Target, a CRISPR-associated endoribonuclease from Alicyclobacillaceae: MRCRIEMLPKSPLKLPLHYPEIVQGLIYRMLSDKASSTQLHDHGLRQVGGKPVKLFAYSKLLGKYRIDRNNKTISILGSVDLVVTSALDEMVYDLATSLLKADRISLHGTEMQVRQVQLQSYCGRNTHNQIRLLSPVVTYRTITQPNGKKFTQYYKPGTEEFDTLLRQNLALKANALGWQVTSKDVDLSLIPVNAGAIRERIILFHGSPIHAWDGDFRLQGSTKFIELAWNAGLGGKGSSGFGVFDVFSQGR

Starting design, a 68-residue minibinder: MSQKEKEEDIRVMYKLGKYVGELIDTLKKKEGKRYAKSLLTEILDRIEFLEDFEERRKFLEELKKKYG

Folding the sequences together gives this model.
Amino acid sequence: MRCRIEMLPKSPLKLPLHYPEIVQGLIYRMLSDKASSTQLHDHGLRQVGGKPVKLFAYSKLLGKYRIDRNNKTISILGSVDLVVTSALDEMVYDLATSLLKADRISLHGTEMQVRQVQLQSYCGRNTHNQIRLLSPVVTYRTITQPNGKKFTQYYKPGTEEFDTLLRQNLALKANALGWQVTSKDVDLSLIPVNAGAIRERIILFHGSPIHAWDGDFRLQGSTKFIELAWNAGLGGKGSSGFGVFDVFSQGR
Amino acid sequence: MSQKEKEEDIRVMYKLGKYVGELIDTLKKKEGKRYAKSLLTEILDRIEFLEDFEERRKFLEELKKKYG
Repeated sequence: MRCRIEMLPKSPLKLPLHYPEIVQGLIYRMLSDKASSTQLHDHGLRQVGGKPVKLFAYSKLLGKYRIDRNNKTISILGSVDLVVTSALDEMVYDLATSLLKADRISLHGTEMQVRQVQLQSYCGRNTHNQIRLLSPVVTYRTITQPNGKKFTQYYKPGTEEFDTLLRQNLALKANALGWQVTSKDVDLSLIPVNAGAIRERIILFHGSPIHAWDGDFRLQGSTKFIELAWNAGLGGKGSSGFGVFDVFSQGR
Repeated sequence: MSQKEKEEDIRVMYKLGKYVGELIDTLKKKEGKRYAKSLLTEILDRIEFLEDFEERRKFLEELKKKYG
């Protein structure tokens, strides 16, 4: 399930260019205002083999903007939309009700008015979809070197390694929901429309660079896995602002 | 729309949103979460088709009359 939130800044909204942790902070503050007692509920979180699995993702701030490269800031020009999606529908309902009743919403010190809250369920039936990312997609491996130091390797869409990691990530999310699948059961493929249709984005989150990919893709697979990716986020780091997509009207 | 109408629209949107959020939280405790989720979905679907502050005000009064 997905929540689309239209917000109007009450004064000029100016953010750091790398703002996903600021948006994450807003989402967590809105969820913490609920009198909810369940730990699985607090951050769209489930446990699989003792590891936490995040089952939500959020978009970029969607609207008109201007970048100041010298000051490394982005200014939002008018209203802005945010998409928050989760495989745990109760998180989306609680976020929506918290946003509706909030007396005061602040984003990076700017007061925001909630103009509209829209709820959306996945209704697609196609195994072949054209998609646009609303936040960049990322897949990665954490590699432990012989000296015990860890290194993060990022992968490019359109390679077999990217699709392997995409499937492993989605299988983990599916198993967090009790589906009992392996990565071999996940028939998902993400194919760039062409080499020029995609672009690498380097995004700082807590000071760490994340190498992700934006653009237009074909997403292919069984409808249940496409729906799960639409709900829980495509690829890794959904809870850090990655992997939200829209589906266009399908061709064949 | 005049500046006064824009300011009124903002004020009515805020009042409607606040009432709905508090209503849903109250009904979640009294009637259970399944009922509250269904009602929130219905209310938000109706709000989507409201065109101006007068329609929003009328809907707010309808909800107050029905749910107190």

The site comprised a target helix, from E90 to K101, the strand residues Q113 to L119, and the loop residues K34 and D103. The binder met it with its first two helices. All structures and effects on binding described here were computed, and none was measured. Each variant was made from, and compared with, the best design so far, called the incumbent.

## Variant 1: Y14N/G17K

Both swaps lay in the binder's first helix, where Y14 hydrogen-bonded to and rested against target D103, and G17 only grazed target L100 and K101. By the model, the variant was more likely to bind, and it became the incumbent. N14 hydrogen-bonded to target Q113, while K17 lay against target L100 and hydrogen-bonded to the backbone of V114. These gains apparently outweighed the loss of Y14's contacts and of binder I10's contact with Q113, though neither swap could be credited alone.

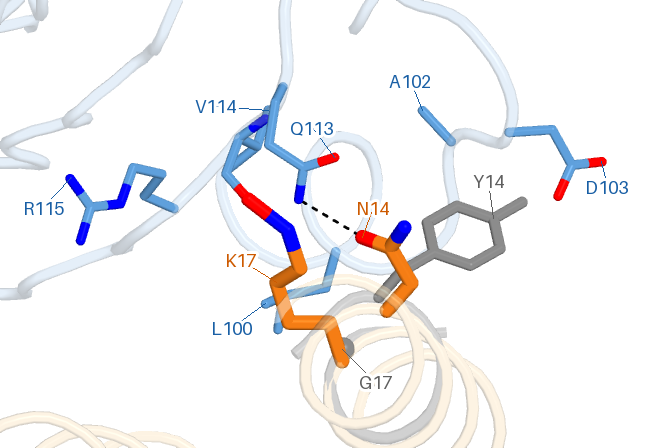
Y14N/G17K near target L100, D103, Q113 and V114, with old side chains gray, new ones orange and target residues blue. Here and below, any dashes link polar atoms that lie close in one sampled model; a bond that most other predictions lack is treated as absent in the text.

## Variant 2: K17A/L40H

This pair replaced binder K17, which engaged target L100 and V114, and L40, which met target L119 from the second helix. Binding became far less likely in the model, and no reliable pose emerged. Removing the hydrogen bond to V114, placing a polar ring against a leucine, or both may have been responsible.

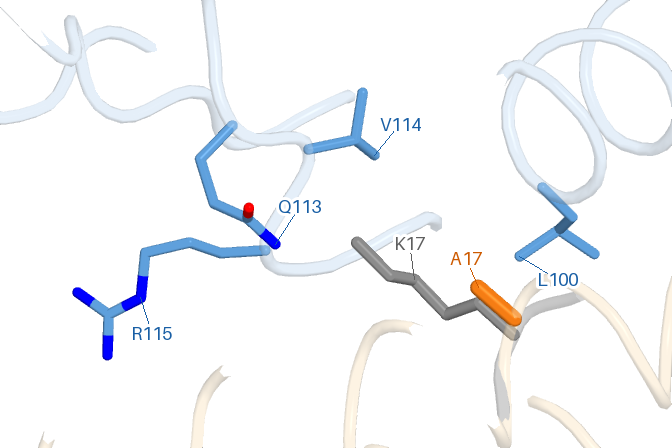
K17A laid onto the earlier design's pose, beside target L100 and V114.

## Variant 3: K18A/K28R

In the first helix, K18 formed a salt bridge with target D103, and K28 paired with target E90 and D94. The model rated the variant less likely to bind. R28 kept both bridges and binder E22 gained one with target K101, but A18 only brushed target L100 and K101. The lost pairing with D103 was the likelier cause, although the swaps were not separated.

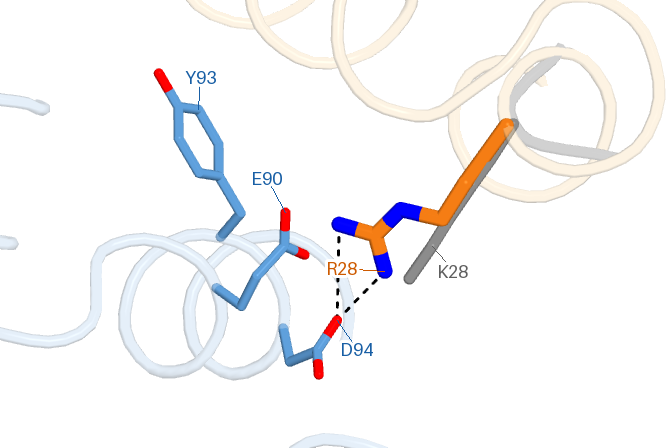
K28R with target E90, Y93 and D94.

## Variant 4: I24L/I47K

Binder I24, in the first helix, made only marginal contact with target T97, as did I47, in the second, with target Q116. Swapping both left the design much less likely to bind, by the model. It could not be placed with confidence, and such light original contacts did not explain so large an effect.

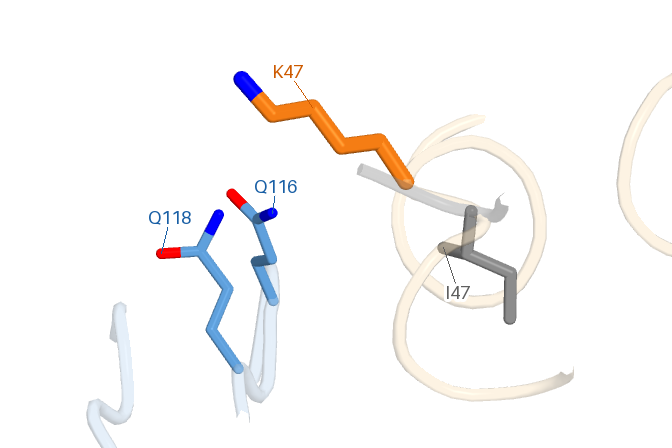
I47K near target Q116 and Q118.

## Variant 5: L40Q

Binder L40, which rested against target L119, was changed on its own. The predicted likelihood of binding fell sharply, with no dependable pose. Glutamine is close to leucine in size but polar, so this position probably needed a hydrophobic side chain, consistent with the variant containing L40H.

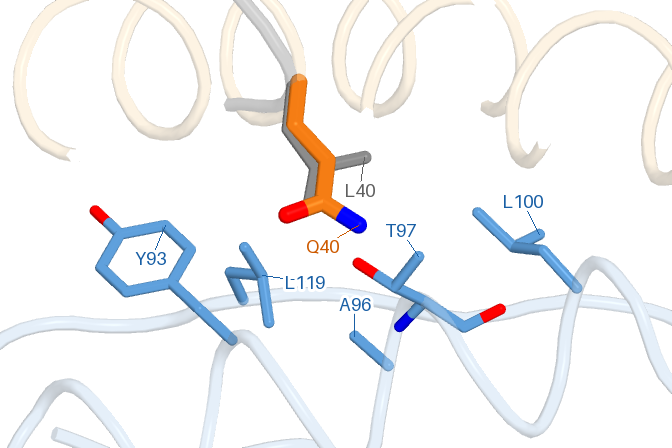
L40Q laid onto the earlier design's pose, among target Y93, L100 and L119.

## Variant 6: K37N

K37, in the second helix, lay against target E90 and Y93 and formed a salt bridge with E90. With asparagine there, the model found the design far more likely to bind, and the swap was carried forward. N37 hydrogen-bonded to E90 and still touched Y93, while binder T41 lost its hydrogen bond to Y93. A short amide may have fitted better than a long, flexible lysine, but the contacts did not account for the size of the gain.

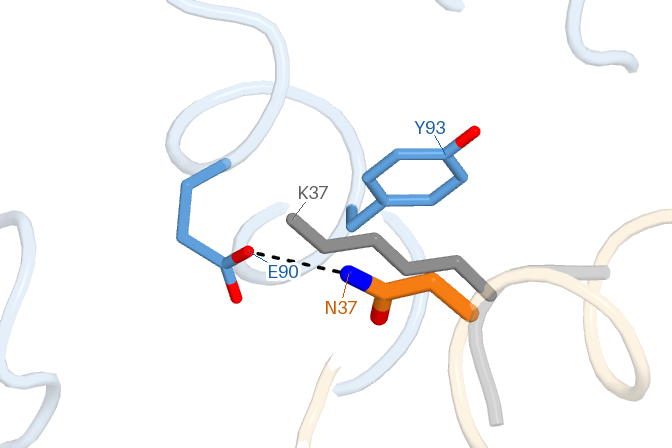
K37N beside target E90 and Y93.

## Variant 7: R34E

This swap reversed the charge of binder R34, a second-helix residue without lasting target contact. Binding was about as likely as before in the model, and the incumbent stayed. E34 also made no stable contact, which probably explained the tolerance.

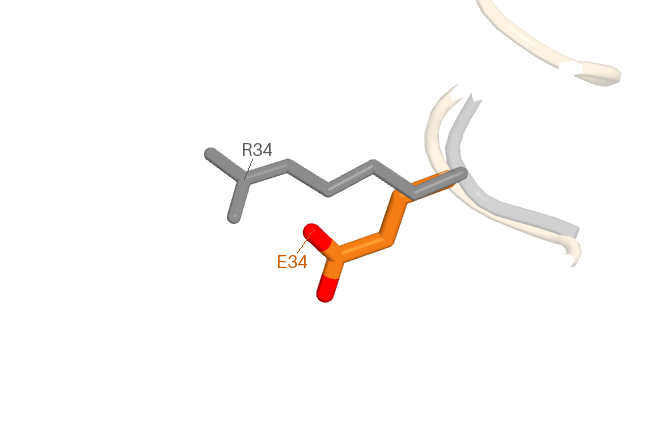
R34E, with no target residue close enough to draw.

## Variant 8: D45G/F53A

Neither D45, in the binder's second helix, nor F53, in its third, touched the target consistently. The variant was predicted to be more likely to bind and replaced the incumbent. The new residues made no steady contact either, but binder M13 now leaned on target R115. An indirect adjustment of the helices was possible, though neither the mechanism nor the responsible swap was clear.

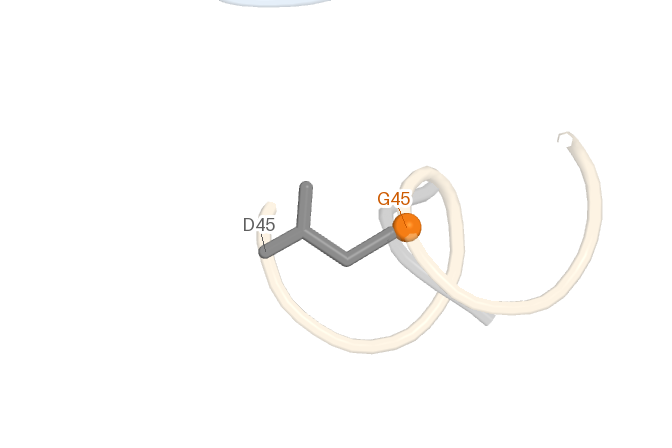
D45G, with no target residue near enough to be shown.

## Variant 9: N14L/N37Y

Binder N14 and N37 hydrogen-bonded to target Q113 and E90, respectively. Replacing both lowered the modelled likelihood of binding. L14 scarcely reached target Q113 and V114, while Y37 lay against target E90 and Y93 and hydrogen-bonded to D94. Binder K33 gained a salt bridge to E90 as K28 lost one, and binder V20 and L44 lost contact with target L100 and V117, respectively. The missing amide bonds or the looser packing could have been the cause.

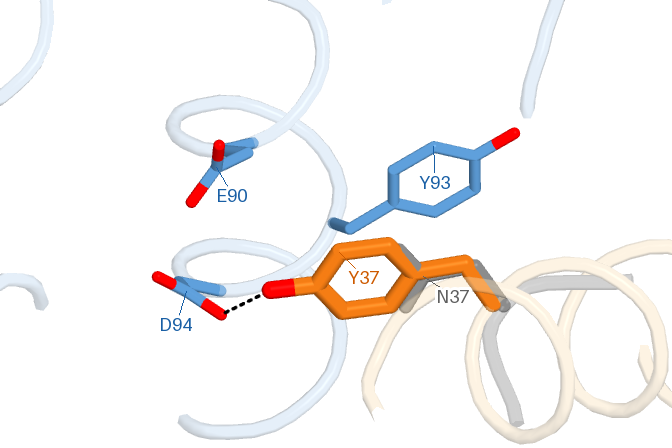
N37Y with target E90, Y93 and D94.

## Variant 10: N37M

Here binder N37, which bonded to target E90 and touched Y93, was swapped alone. The design became less likely to bind, according to the model. M37 touched both residues without the hydrogen bond. Binder K33 traded packing against E90 for a salt bridge and T41 regained its bond to Y93, but binder V20 and I24 came away from target L100 and T97. Together with lysine and tyrosine, methionine suggested that larger side chains suited this position less well.

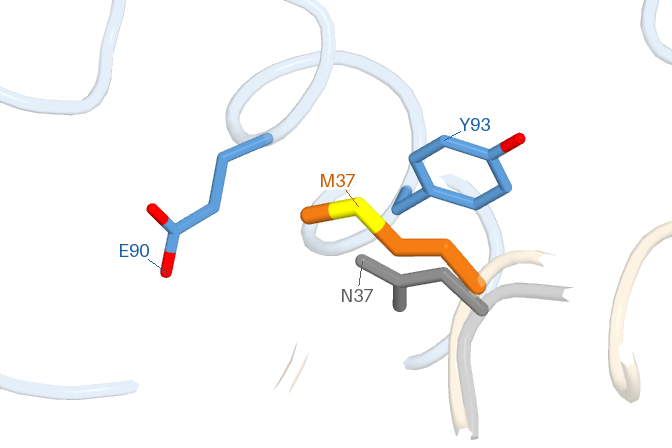
N37M beside target E90 and Y93.

## Variant 11: L44F

L44, in the second helix, sat against a hydrophobic patch formed by target L100, V117 and L119. The model judged the phenylalanine variant far less likely to bind. Yet F44 kept all those contacts and added target A96. The rigid ring may have fitted poorly in a space suited to leucine, a cost that the contacts alone did not reveal.

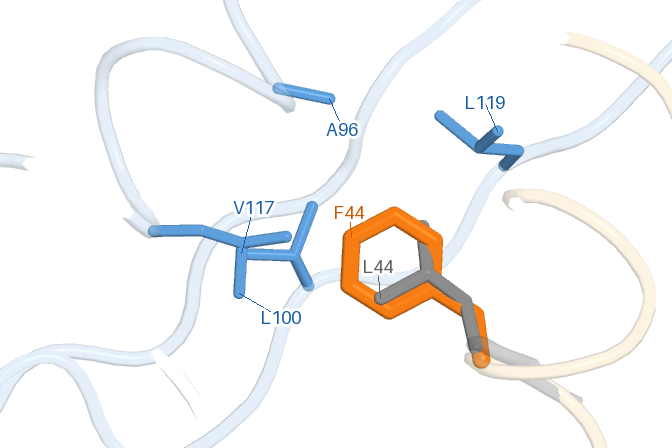
L44F among target A96, L100, V117 and L119.

## Variant 12: K17F

Binder K17 combined packing against target L100 with a hydrogen bond to the V114 backbone. Phenylalanine made predicted binding much less likely. F17 touched target L100 and L119, while binder I24 and K33 lost contact with target T97 and E90. The ring could not donate a hydrogen bond to the strand, and its bulk may have disturbed the packing elsewhere.

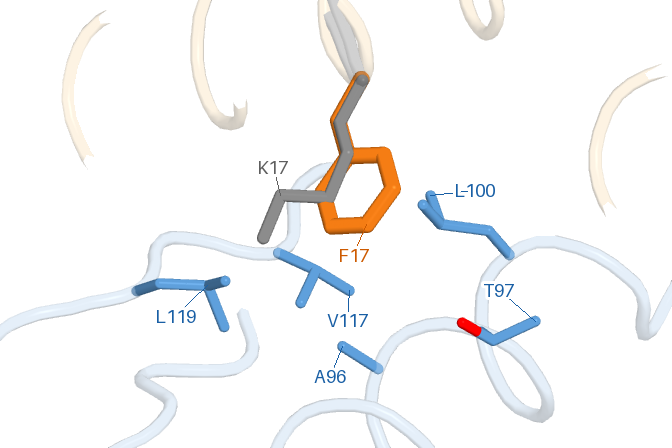
K17F near target L100 and L119, with the old binder laid onto the new pose.

## Variant 13: N14W/G21Q

In the first helix, N14 bonded to target Q113, and G21 lightly touched target T97, L100 and K101. Enlarging both gave a design far less likely to bind in the model, with no trustworthy pose. Glycine may have let the binder and target helices approach closely, but the tryptophan could equally have been responsible.

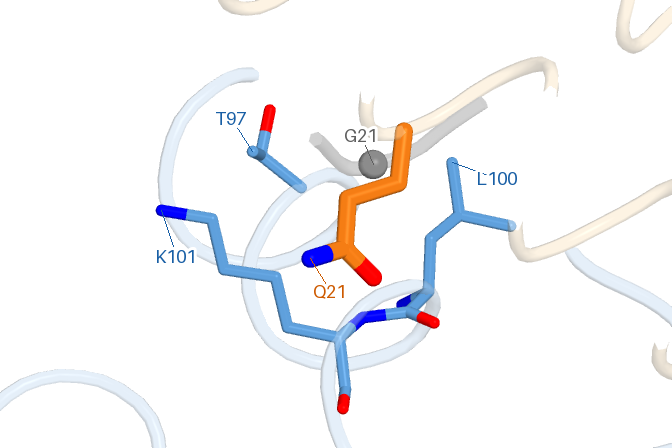
G21Q with target T97, L100 and K101.

## Variant 14: K28N/L44Q

Binder K28 bridged to target E90 and D94, and L44 covered target L100, V117 and L119. The computed chance of binding dropped steeply, and the binder's position became uncertain. One swap removed a complementary charge and the other made a hydrophobic contact residue polar, so either could have contributed.

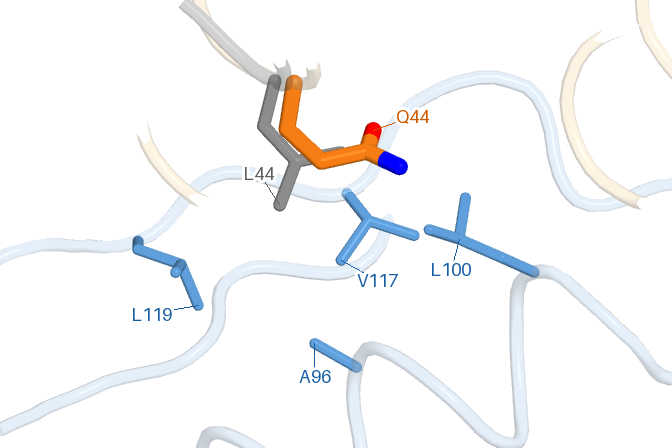
L44Q laid onto the earlier design's pose, near target L100, V117 and L119.

## Variant 15: N14R/K17D

Binder N14 and K17 hydrogen-bonded to the target strand at Q113 and V114. By the model, this variant was far less likely to bind. R14 bonded instead to the backbone of target L100 and A102, and D17 kept only the L100 contact. Charged aspartate cannot donate a hydrogen bond as lysine does, and losing both links to the strand probably mattered.

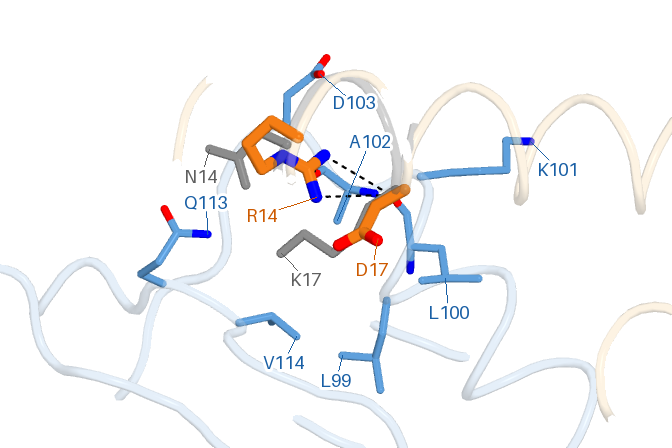
N14R/K17D with target L100, A102, Q113 and V114.

## Variant 16: M13R/K17N

In the first helix, M13 rested on target R115, and K17 engaged target L100 and V114. The modelled likelihood of binding was essentially unchanged, so the incumbent was retained. N17 preserved both the packing and the backbone hydrogen bond, which may explain the tolerance. R13 touched R115 and bonded to its backbone, but brought like charges together. Binder D9 gained a salt bridge to R115 and I10 a backbone hydrogen bond to target Q113, while binder V20 lost contact with L100. These changes may have offset one another.

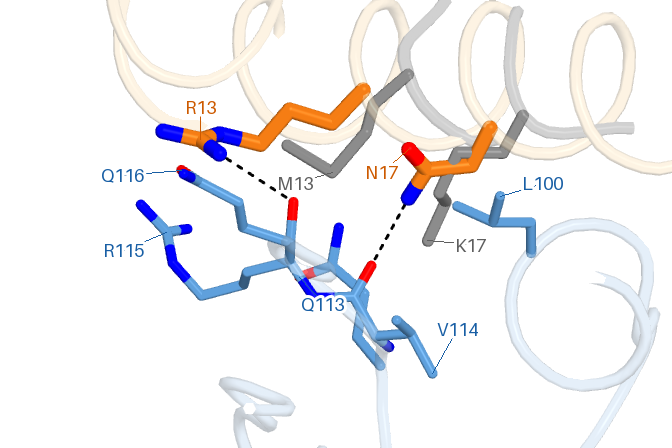
M13R/K17N near target L100, V114 and R115.

## Variant 17: D9M/K17F

D9, in the first helix, had no persistent target contact, whereas binder K17 held target L100 and the V114 backbone. The pair of swaps made binding far less likely, by the model. The binder adopted a different pose, with F17 against target Y93, A96, T97, L100 and L119. As with K17F alone, added hydrophobic contact apparently did not make up for the bond to the strand.

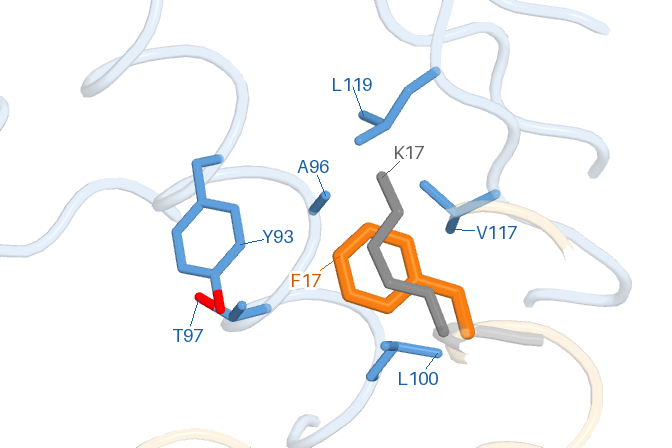
K17F among target Y93, A96, T97, L100 and L119, with the old binder laid onto the new pose.

## The best design and the target's preferences

Variant 8 ranked best overall. It carried Y14N/G17K/K37N/D45G/F53A, had a confidently predicted interface and was, by the model, far more likely to bind than the start.

Final sequence: MSQKEKEEDIRVMNKLKKYVGELIDTLKKKEGKRYANSLLTEILGRIEFLEDAEERRKFLEELKKKYG

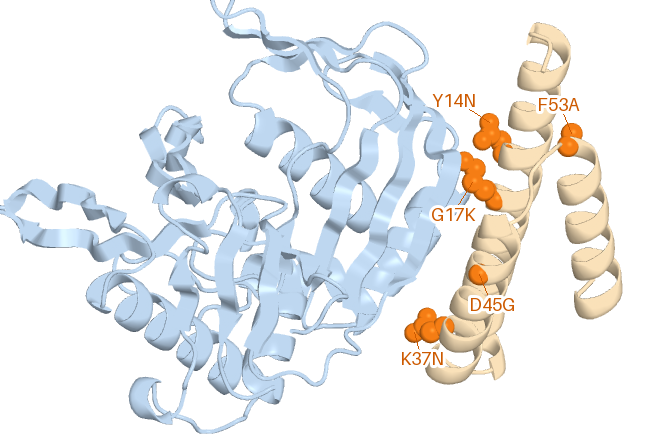
The final complex, with the target pale blue, the binder pale orange and side chains that differ from the start as orange spheres.

The predictions favored leucines at binder positions 40 and 44, covering the hydrophobic surface of target Y93, L100, V117 and L119. They also favored a hydrogen-bond donor at 17 for the target V114 backbone (lysine, or asparagine alongside M13R) and a compact amide at 37 for target E90. Less certainly, since these were changed only in pairs, they supported asparagine at 14 for target Q113, glycine at 21, and positive charges at 18, facing target D103, and at 28, facing target E90 and D94. Binder D25 paired with target K34 and K101 but was never varied.

Choices to avoid, by the model, were a polar residue at 40 and probably at 44, phenylalanine at 17 or 44, probably aspartate at 17, and larger side chains at 37. At these positions, a matching shape and a well-placed hydrogen bond appeared to count for more than touching additional target residues.